The binder covers an exposed strand near the start of the target's chain, the helix that follows it, and a neighbouring patch of aromatic and aliphatic side chains. The target is an NAD/NADP octopine/nopaline dehydrogenase family protein from Lactobacillaceae, possibly one domain of it.

Target sequence: MPCYPLASYLNLTLTPSNPILHTSRLYRLFKDYRPGKVYKHLPLFYEDWDDETTRLLFKCDAEVQELCQHLSEFDLSGIRSLKEHYGQVEVAAFSAKIRSIASFKGLKTPGLETAGGYLPDFSSRYFSADFAFGLKLILQVGNLAQVALPTCQMLMTWYESLPLKHQEVSCARYGLNTRADLVAFYGQ

Starting minibinder, 66 residues: MTRFYFLLGMDDGGDPDDQTFVEATLEDGELTVRQLDTTHALVRVYVPDVEFPEEALAAIRAQLEA

Predicted structure:
């Protein structure tokens, strides 16, 4: 069984997988959602993955890597980019790789069936965990490090506009208000 | 007590939801491995009653003893 060492707990917090993978795809699928809009058909989440989703994801992936480079107090070298994880650096090849993964085949976009089609399923953990915790925490760490993540922030701003019950998730609740607090908290 | 962190099962192109984050400690030859709850990625929260394959435990021990 593969066993990959991580130098600190912050490596887990900043692992970009689902926090940018699910969120970028949801944005591409639902960015035109407004109350009253019903989607006639929802594509498969991974099997119908498109190049525009990959372009968006690559921007987010680069922003997370930039954040990791600016946190020089930590050894974050264990955090692989999604290009490295999937072994594809070009948009079309990456999209083809995602569509080809056997365990991803048939996985549906989170939707609720209704008259005339589908609504987004805002109760899905893709929203309630990956946006509300995963991406939000990455952005809050970025704020403490004074590193801009403009594409990730655009996704979060879209998520925050959605008509759902938003969770209160913050670094400040744990006394993490500065970069020095991150070092003290995770550098134990 | 020194805590070590590992990611288990990061195979080529696998589902990111199948990623398993663990904390390990090795004291007096006793290996303790606990799964971390990824929903609470800011603080250590453990998943209860997790059993790990012997090959995973052996791989972790080998890295800690190296």
């Amino acid at each position: 069984m593969p066993c990959y060492p991580l130098a600190s707990y912050l490596n887990l917090t900043l692992t970009p997988s689902n926090p940018i993978l699910h969120t970028s795809r949801l944005y591409r699928l639902f960015k035109d959602y407004r109350p009253g809009k019903v989607y006639k058909h929802l594509p498969l989440f991974y099997e119908d993955w498109d190049d525009e989703t990959t372009r968006l994801l690559f921007k987010c992936d680069a922003e997370v890597q930039e954040l990791c480079q600016h946190l020089s107090e930590f050894d974050l070298s264990g955090i692989r980019s999604l290009k490295e994880h999937y072994g594809q650096v070009e948009v079309a090849a990456f999209s083809a790789k995602i569509r080809s993964i056997a365990s991803f085949k048939g996985l549906k976009t989170p939707g609720l069936e209704t008259a005339g089609g589908y609504l987004p399923d805002f109760s899905s953990r893709y929203f309630s965990a990956d946006f509300a915790f995963g991406l939000k925490l990455i952005l809050q760490v970025g704020n403490l490090a004074q590193v801009a993540l403009p594409t990730c922030q655009m996704l979060m701003t879209w998520y925050e506009s959605l008509p759902l019950k938003h969770q209160e998730v913050s670094c400040a609740r744990y006394g993490l208000n500065t970069r020095a607090d991150l070092v003290a908290f995770y550098g134990q | 007590m020194t805590r070590f962190y590992f990611l288990l099962g990061m195979d080529d192109g696998g589902d990111p939801d199948d990623q398993t984050f663990v904390e390990a400690t090795l004291e007096d030859g006793e290996l303790t491995v606990r799964q971390l709850d990824t929903t609470h990625a800011l603080v250590r929260v453990y998943v209860p009653d997790v059993e790990f394959p012997e090959e995973a435990l052996a791989a972790i021990r080998a890295q800690l003893e190296a």

Every structure here is predicted, and every outcome is computed from those models rather than measured. Each trial makes swaps in the template, the best binder so far.

What comes of R44→S in a loop and Q63→W in the helix, where R44 rests on target Y9 and Q63 hydrogen-bonds to the backbone of target C3? The modelled interaction gets stronger, and both swaps enter the template. W63 lies against target P5, while S44 only grazes target Y9. Stacking an aromatic ring on proline may help, though neither swap is tested alone.

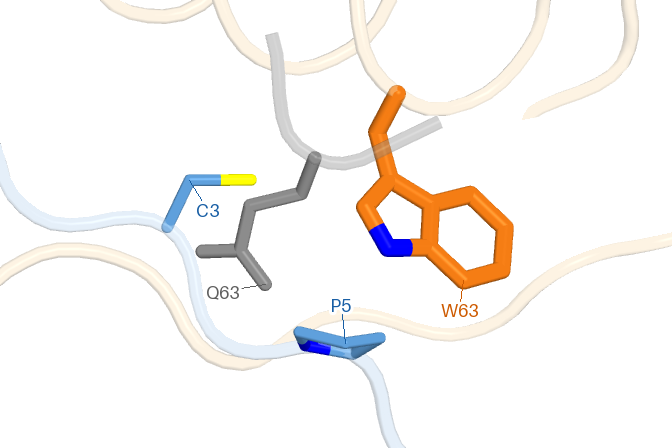
Q63→W beside target C3 and P5, with the old side chain gray, the new one orange and target residues blue. Only one of the repeated predictions is pictured each time, with dashes for its possible hydrogen bonds; a bond that most other predictions lack is treated as absent in the text.

First-strand Y5 pairs its backbone with target L6 and touches target S8 and Y9, while loop residue D12 grazes target K97. What do Y5→S and D12→N do? They bring a large predicted loss, and the template stands. The binder cannot be placed reliably, perhaps because serine lacks the ring that supports the paired strands.

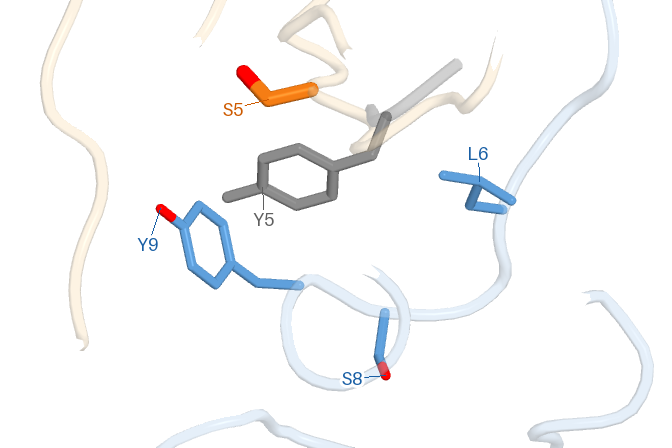
Y5→S, overlaid on the template's pose, with target L6, S8 and Y9.

How do the loop swaps G14→W and T39→M fare, given that G14 skims target H85 and Y86 and T39 touches target A129? The ranking hardly moves, so neither is kept. W14 reaches target T15, P16, S17 and H85, and M39 adds target F133, yet the extra contact brings no evident benefit.

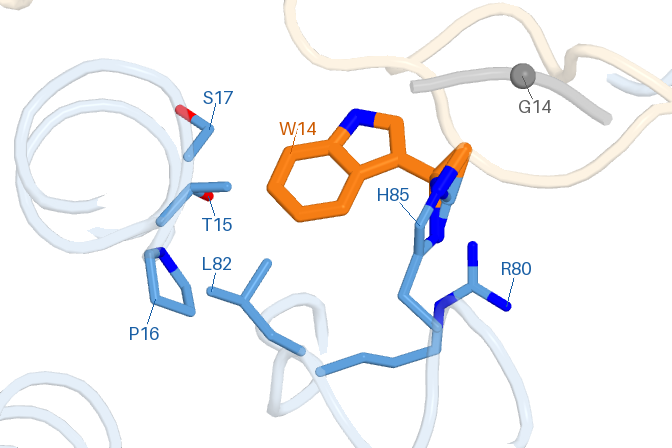
G14→W with target T15, P16, S17 and H85.

Loop residue P53 and helix residue E55 both touch target M1, and E55 hydrogen-bonds to its backbone. What follows from P53→A and E55→I? The design ranks far lower and is dropped. No dependable pose emerges; losing proline's rigidity or the hydrogen bond could be responsible.

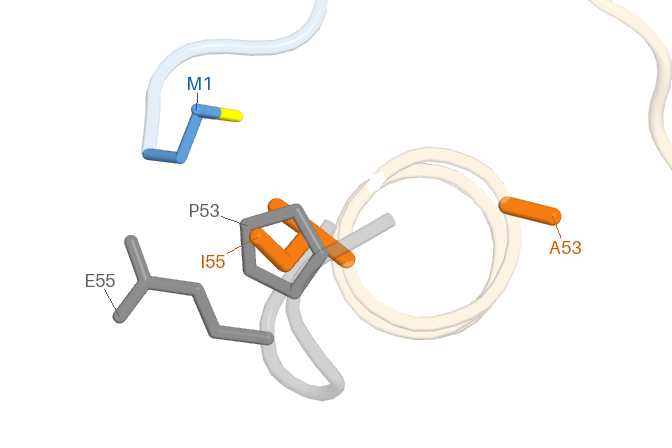
P53→A and E55→I, overlaid on the template's pose, with target M1.

What about F6→L, at a strand site covering target C3, Y4 and P5, with V43→M, at a loop site against target Y174 and F185? The modelled interaction gets weaker, and the template stays. M43 preserves valine's contacts, but L6 scarcely reaches the target strand, making the lost ring the likelier cause.

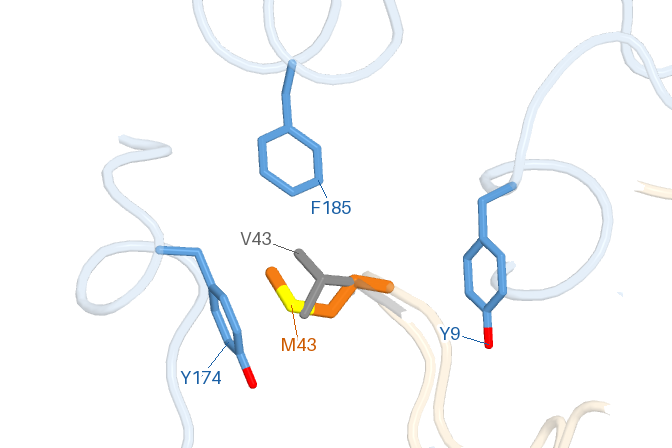
V43→M with target Y9, Y174 and F185.

Loop residue P16 leans on target Y86, and second-strand Q19 brushes target T15 and H85. Where do P16→L and Q19→S leave the design? It ranks about level, and both are set aside. L16 meets target S17 and H85 while S19 has no lasting partner, apparently an even trade.

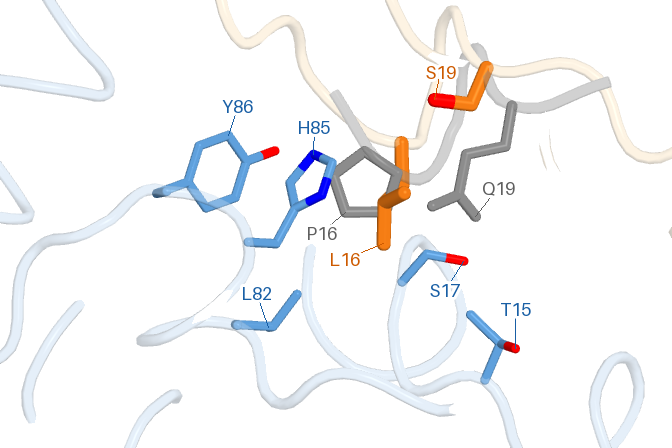
P16→L and Q19→S with target T15, S17, H85 and Y86.

What happens with D12→G, in the loop grazing target K97, and E55→V, at the helix site bonded to target M1? There is little predicted change, and neither is kept. G12 has no steady partner, and V55 still touches target M1 without the hydrogen bond. This tolerance casts suspicion on Y5→S and P53→A in the earlier large losses.

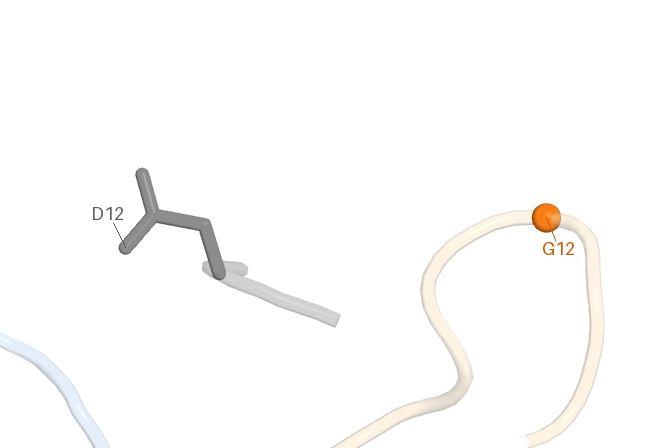
D12→G, with the old binder overlaid on the new pose.

On the first strand, Y5 lies against target S8 and Y9, and F6 against target C3, Y4 and P5. What do Y5→F and F6→K bring? The result is a predicted gain and a new template, with a shifted pose. The strand pairing slides by one residue: F4 now bonds to the backbone of target L6, and F5 takes over the former site of F6. K6 pairs with target Y4 and bonds to the backbone of target G78, despite the like charge of target R80 nearby. The new register probably works because rings still fill both aromatic sites.

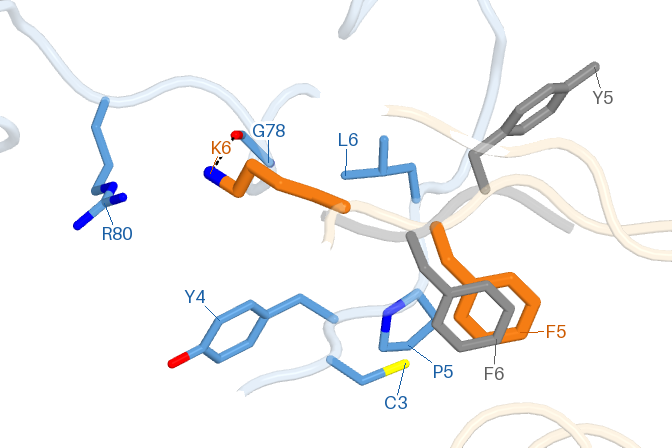
Y5→F and F6→K, old binder overlaid on the new pose, with target C3 to L6, G78 and R80.

Loop residue D17 contacts target H85 and Y86 and forms a salt bridge with target K97, while helix residue W63 meets target C3 and P5. How do D17→Y and W63→I compare? The design ranks higher, and both carry forward. Y17 settles against target S103 and F104, and I63 still covers target P5. Tyrosine's broad ring may outweigh the salt bridge, but the credit cannot be divided.

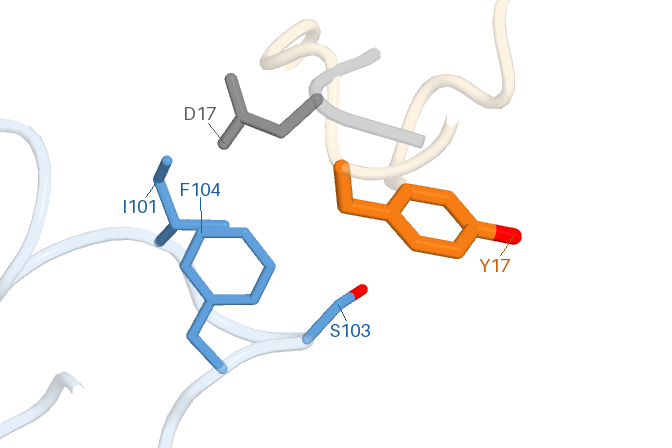
D17→Y, old binder overlaid on the new pose, with target I101, S103 and F104.

What results from F21→M, at a second-strand site touching target L6, L12 and T15, and A41→M, at a loop site whose backbone bonds to target T13? The modelled interaction holds steady, as does the template. M21 gives up target L6 while M41 picks up target F133, so the effects may cancel.

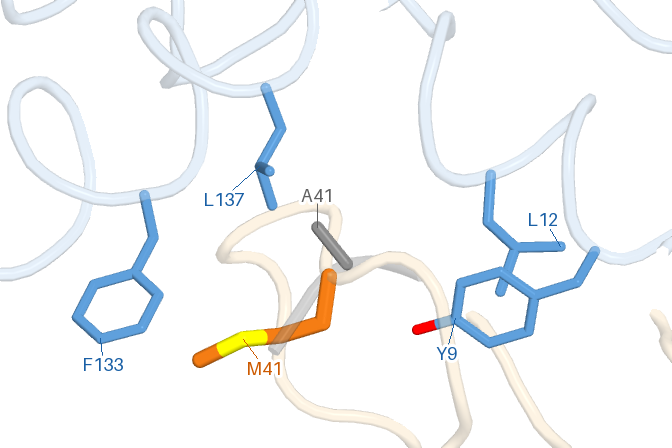
A41→M with target Y9, L12, F133 and L137.

Strand residue Q19 now rests on target H85, and loop residue P53 on target M1. What is the effect of Q19→S and P53→E? A predicted loss follows, and both are discarded. S19 hardly reaches target H85, and E53 has no stable contact. Since Q19→S is tolerated in the earlier pose, the missing proline is a suspect, though glutamine may matter more after the shift.

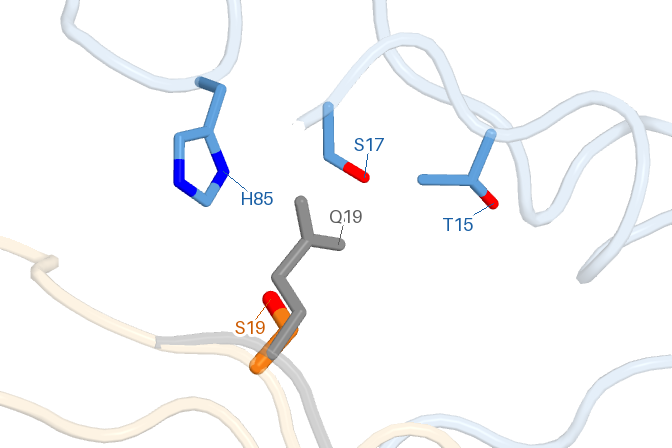
Q19→S with target T15, S17 and H85.

How does the loop respond to A41→P and V43→I, where the backbones bond to target T13 and Y9 respectively and V43 touches target Y174 and F185? The modelled interaction gets stronger, and the template takes both. The hydrogen bonds survive, I43 retains valine's partners, and P41 nestles against target T13, F133 and L137. Proline may stiffen the loop while both swaps fill out this oily patch.

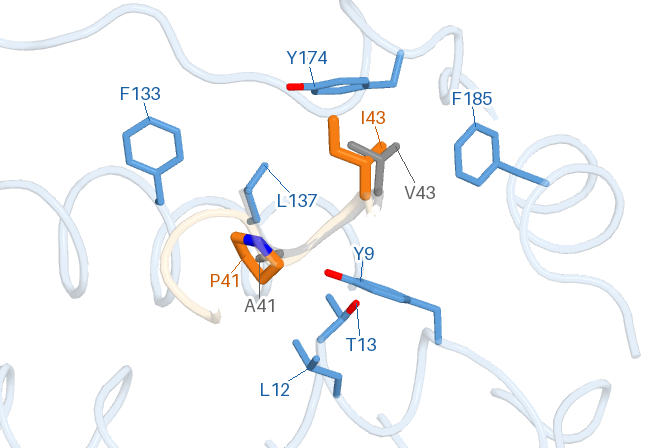
A41→P and V43→I with target Y9, T13, F133, L137, Y174 and F185.

Loop residue G14 has no steady partner, while strand residue Q19 touches target H85. What do G14→E and Q19→E change? The ranking is much the same, so the template remains. E19 keeps target H85 and hydrogen-bonds to target S17, and E14 skims target S103. The new bond may only repay the cost of taking a charge out of water.

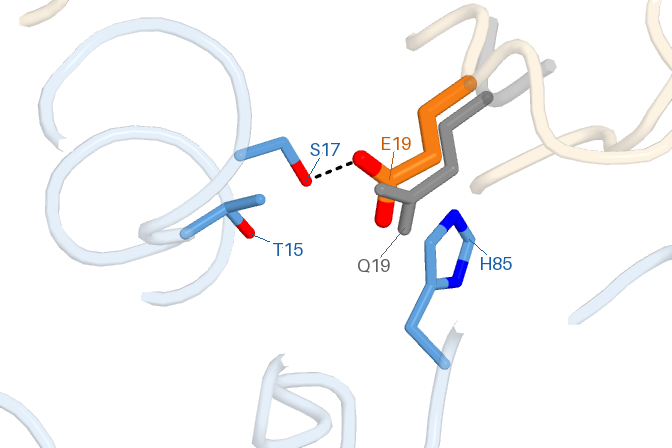
Q19→E with target T15, S17 and H85.

Strand residue F4 sits on target L6 and Y9, and loop residue L42 among target L137, C171, Y174 and L176. How do F4→H and L42→N turn out? The design ranks lower and is not kept. H4 holds the same partners, but N42 turns to target Y9, F185 and Y186. A polar amide probably suits leucine's hydrophobic pocket poorly, although histidine may contribute.

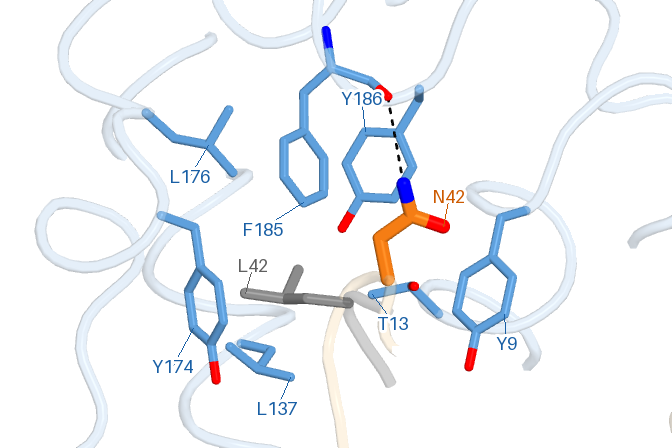
L42→N with target Y9, L137, Y174, L176, F185 and Y186.

What follows R3→A, at a strand site against target P5, and D15→E, at a loop site hydrogen-bonded to target S103? The modelled interaction gets weaker, leaving the template in place. Both contacts vanish, and E15 merely brushes target K97. Alanine may be too short for its site, and glutamate too long for the bond.

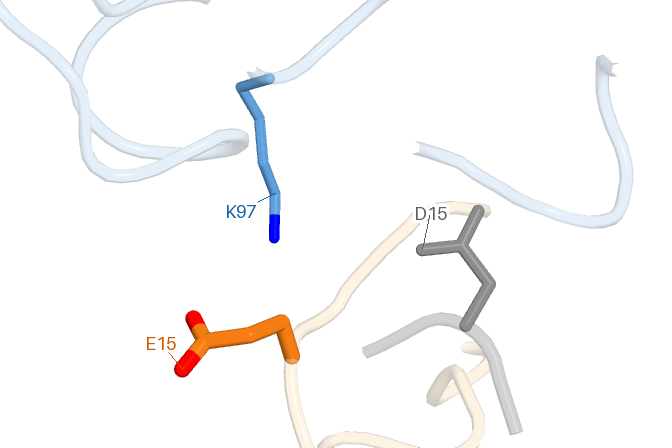
D15→E, old binder overlaid on the new pose, with target K97.

Strand residue Q19 leans on target H85, and helix residue I60 grazes target C3. Where do Q19→V and I60→E lead? They give a predicted loss and are dropped. V19 largely loses target H85, while E60 still grazes target C3. The new charge might also disturb the binder's own packing, which these contacts cannot show.

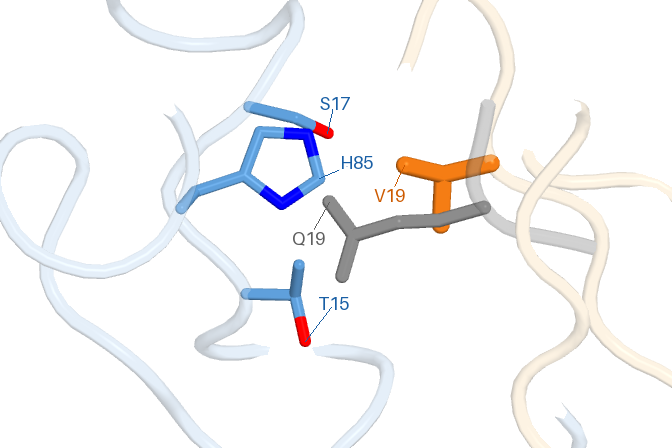
Q19→V with target T15, S17 and H85.

What of F5→R, at the strand site covering target C3, Y4 and P5, with S44→Q, at a loop site skimming target Y9? The design ranks far lower, and the template is retained. With no trustworthy pose to inspect, the likeliest explanation is a charged side chain displacing a ring from a largely nonpolar site.

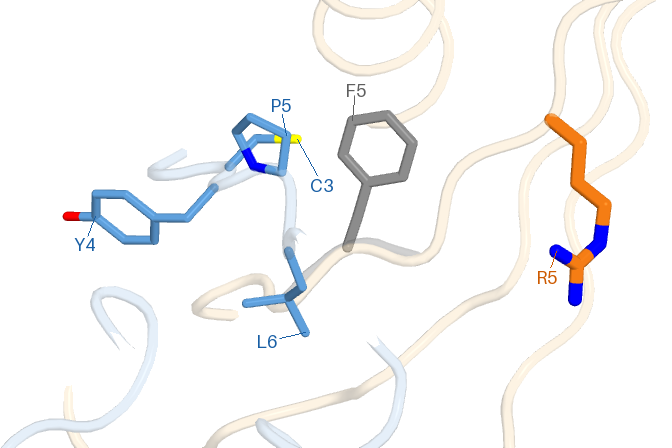
F5→R, overlaid on the template's pose, with target C3 to L6.

How do Q19→E, on the strand against target H85, and S44→R, in the loop grazing target Y9, fare together? The modelled interaction is essentially unchanged, and neither is adopted. E19 again bonds to target S17 and R44 regains target Y9, but D15 lets go of target S103, possibly offsetting them.

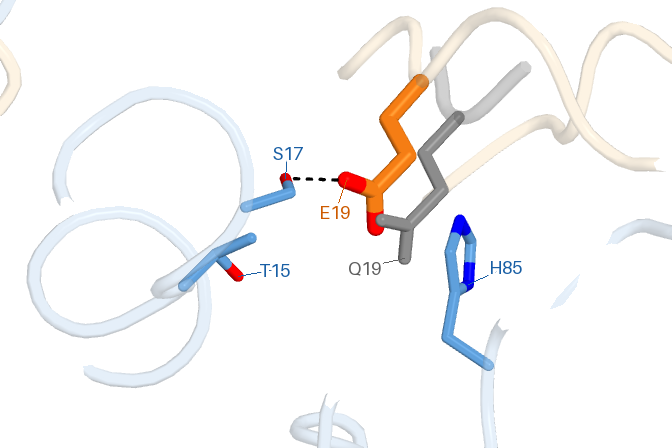
Q19→E with target T15, S17 and H85.

The best design carries Y5→F, F6→K, D17→Y, A41→P, V43→I, R44→S and Q63→I (by way of tryptophan). It ranks far higher than the start, with a confidently predicted interface.

Final sequence: MTRFFKLLGMDDGGDPYDQTFVEATLEDGELTVRQLDTTHPLISVYVPDVEFPEEALAAIRAILEA

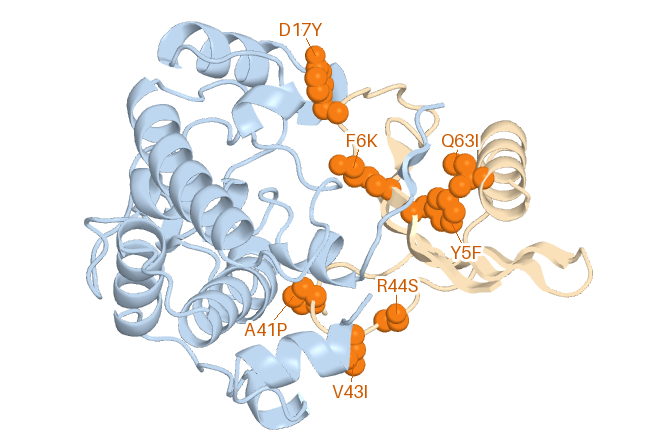
The final complex, target pale blue and binder pale orange, with side chains that differ from the start as orange spheres.

The predictions favor a binder strand whose residues 4, 6 and 8 pair with the backbone of target L6, Y4 and P2. A ring at binder position 4 covers target Y9, and another at 5 covers target C3 to P5, alongside a hydrophobic residue at 63. They also favor a nonpolar loop, P41, L42 and I43, against target F133, L137, Y174 and F185. Elsewhere they favor D15 bonding to target S103, glutamine or glutamate at 19 against target H85, and tyrosine at 17, which in the final model lies on target H85, Y86 and I101.

Because the swaps come in pairs, the cautions are inferences: avoid small or charged residues at binder position 5, a polar residue at 42, a charge at 60 and the removal of P53. Added bulk at binder positions 14, 16 and 39 makes new contacts without a predicted gain.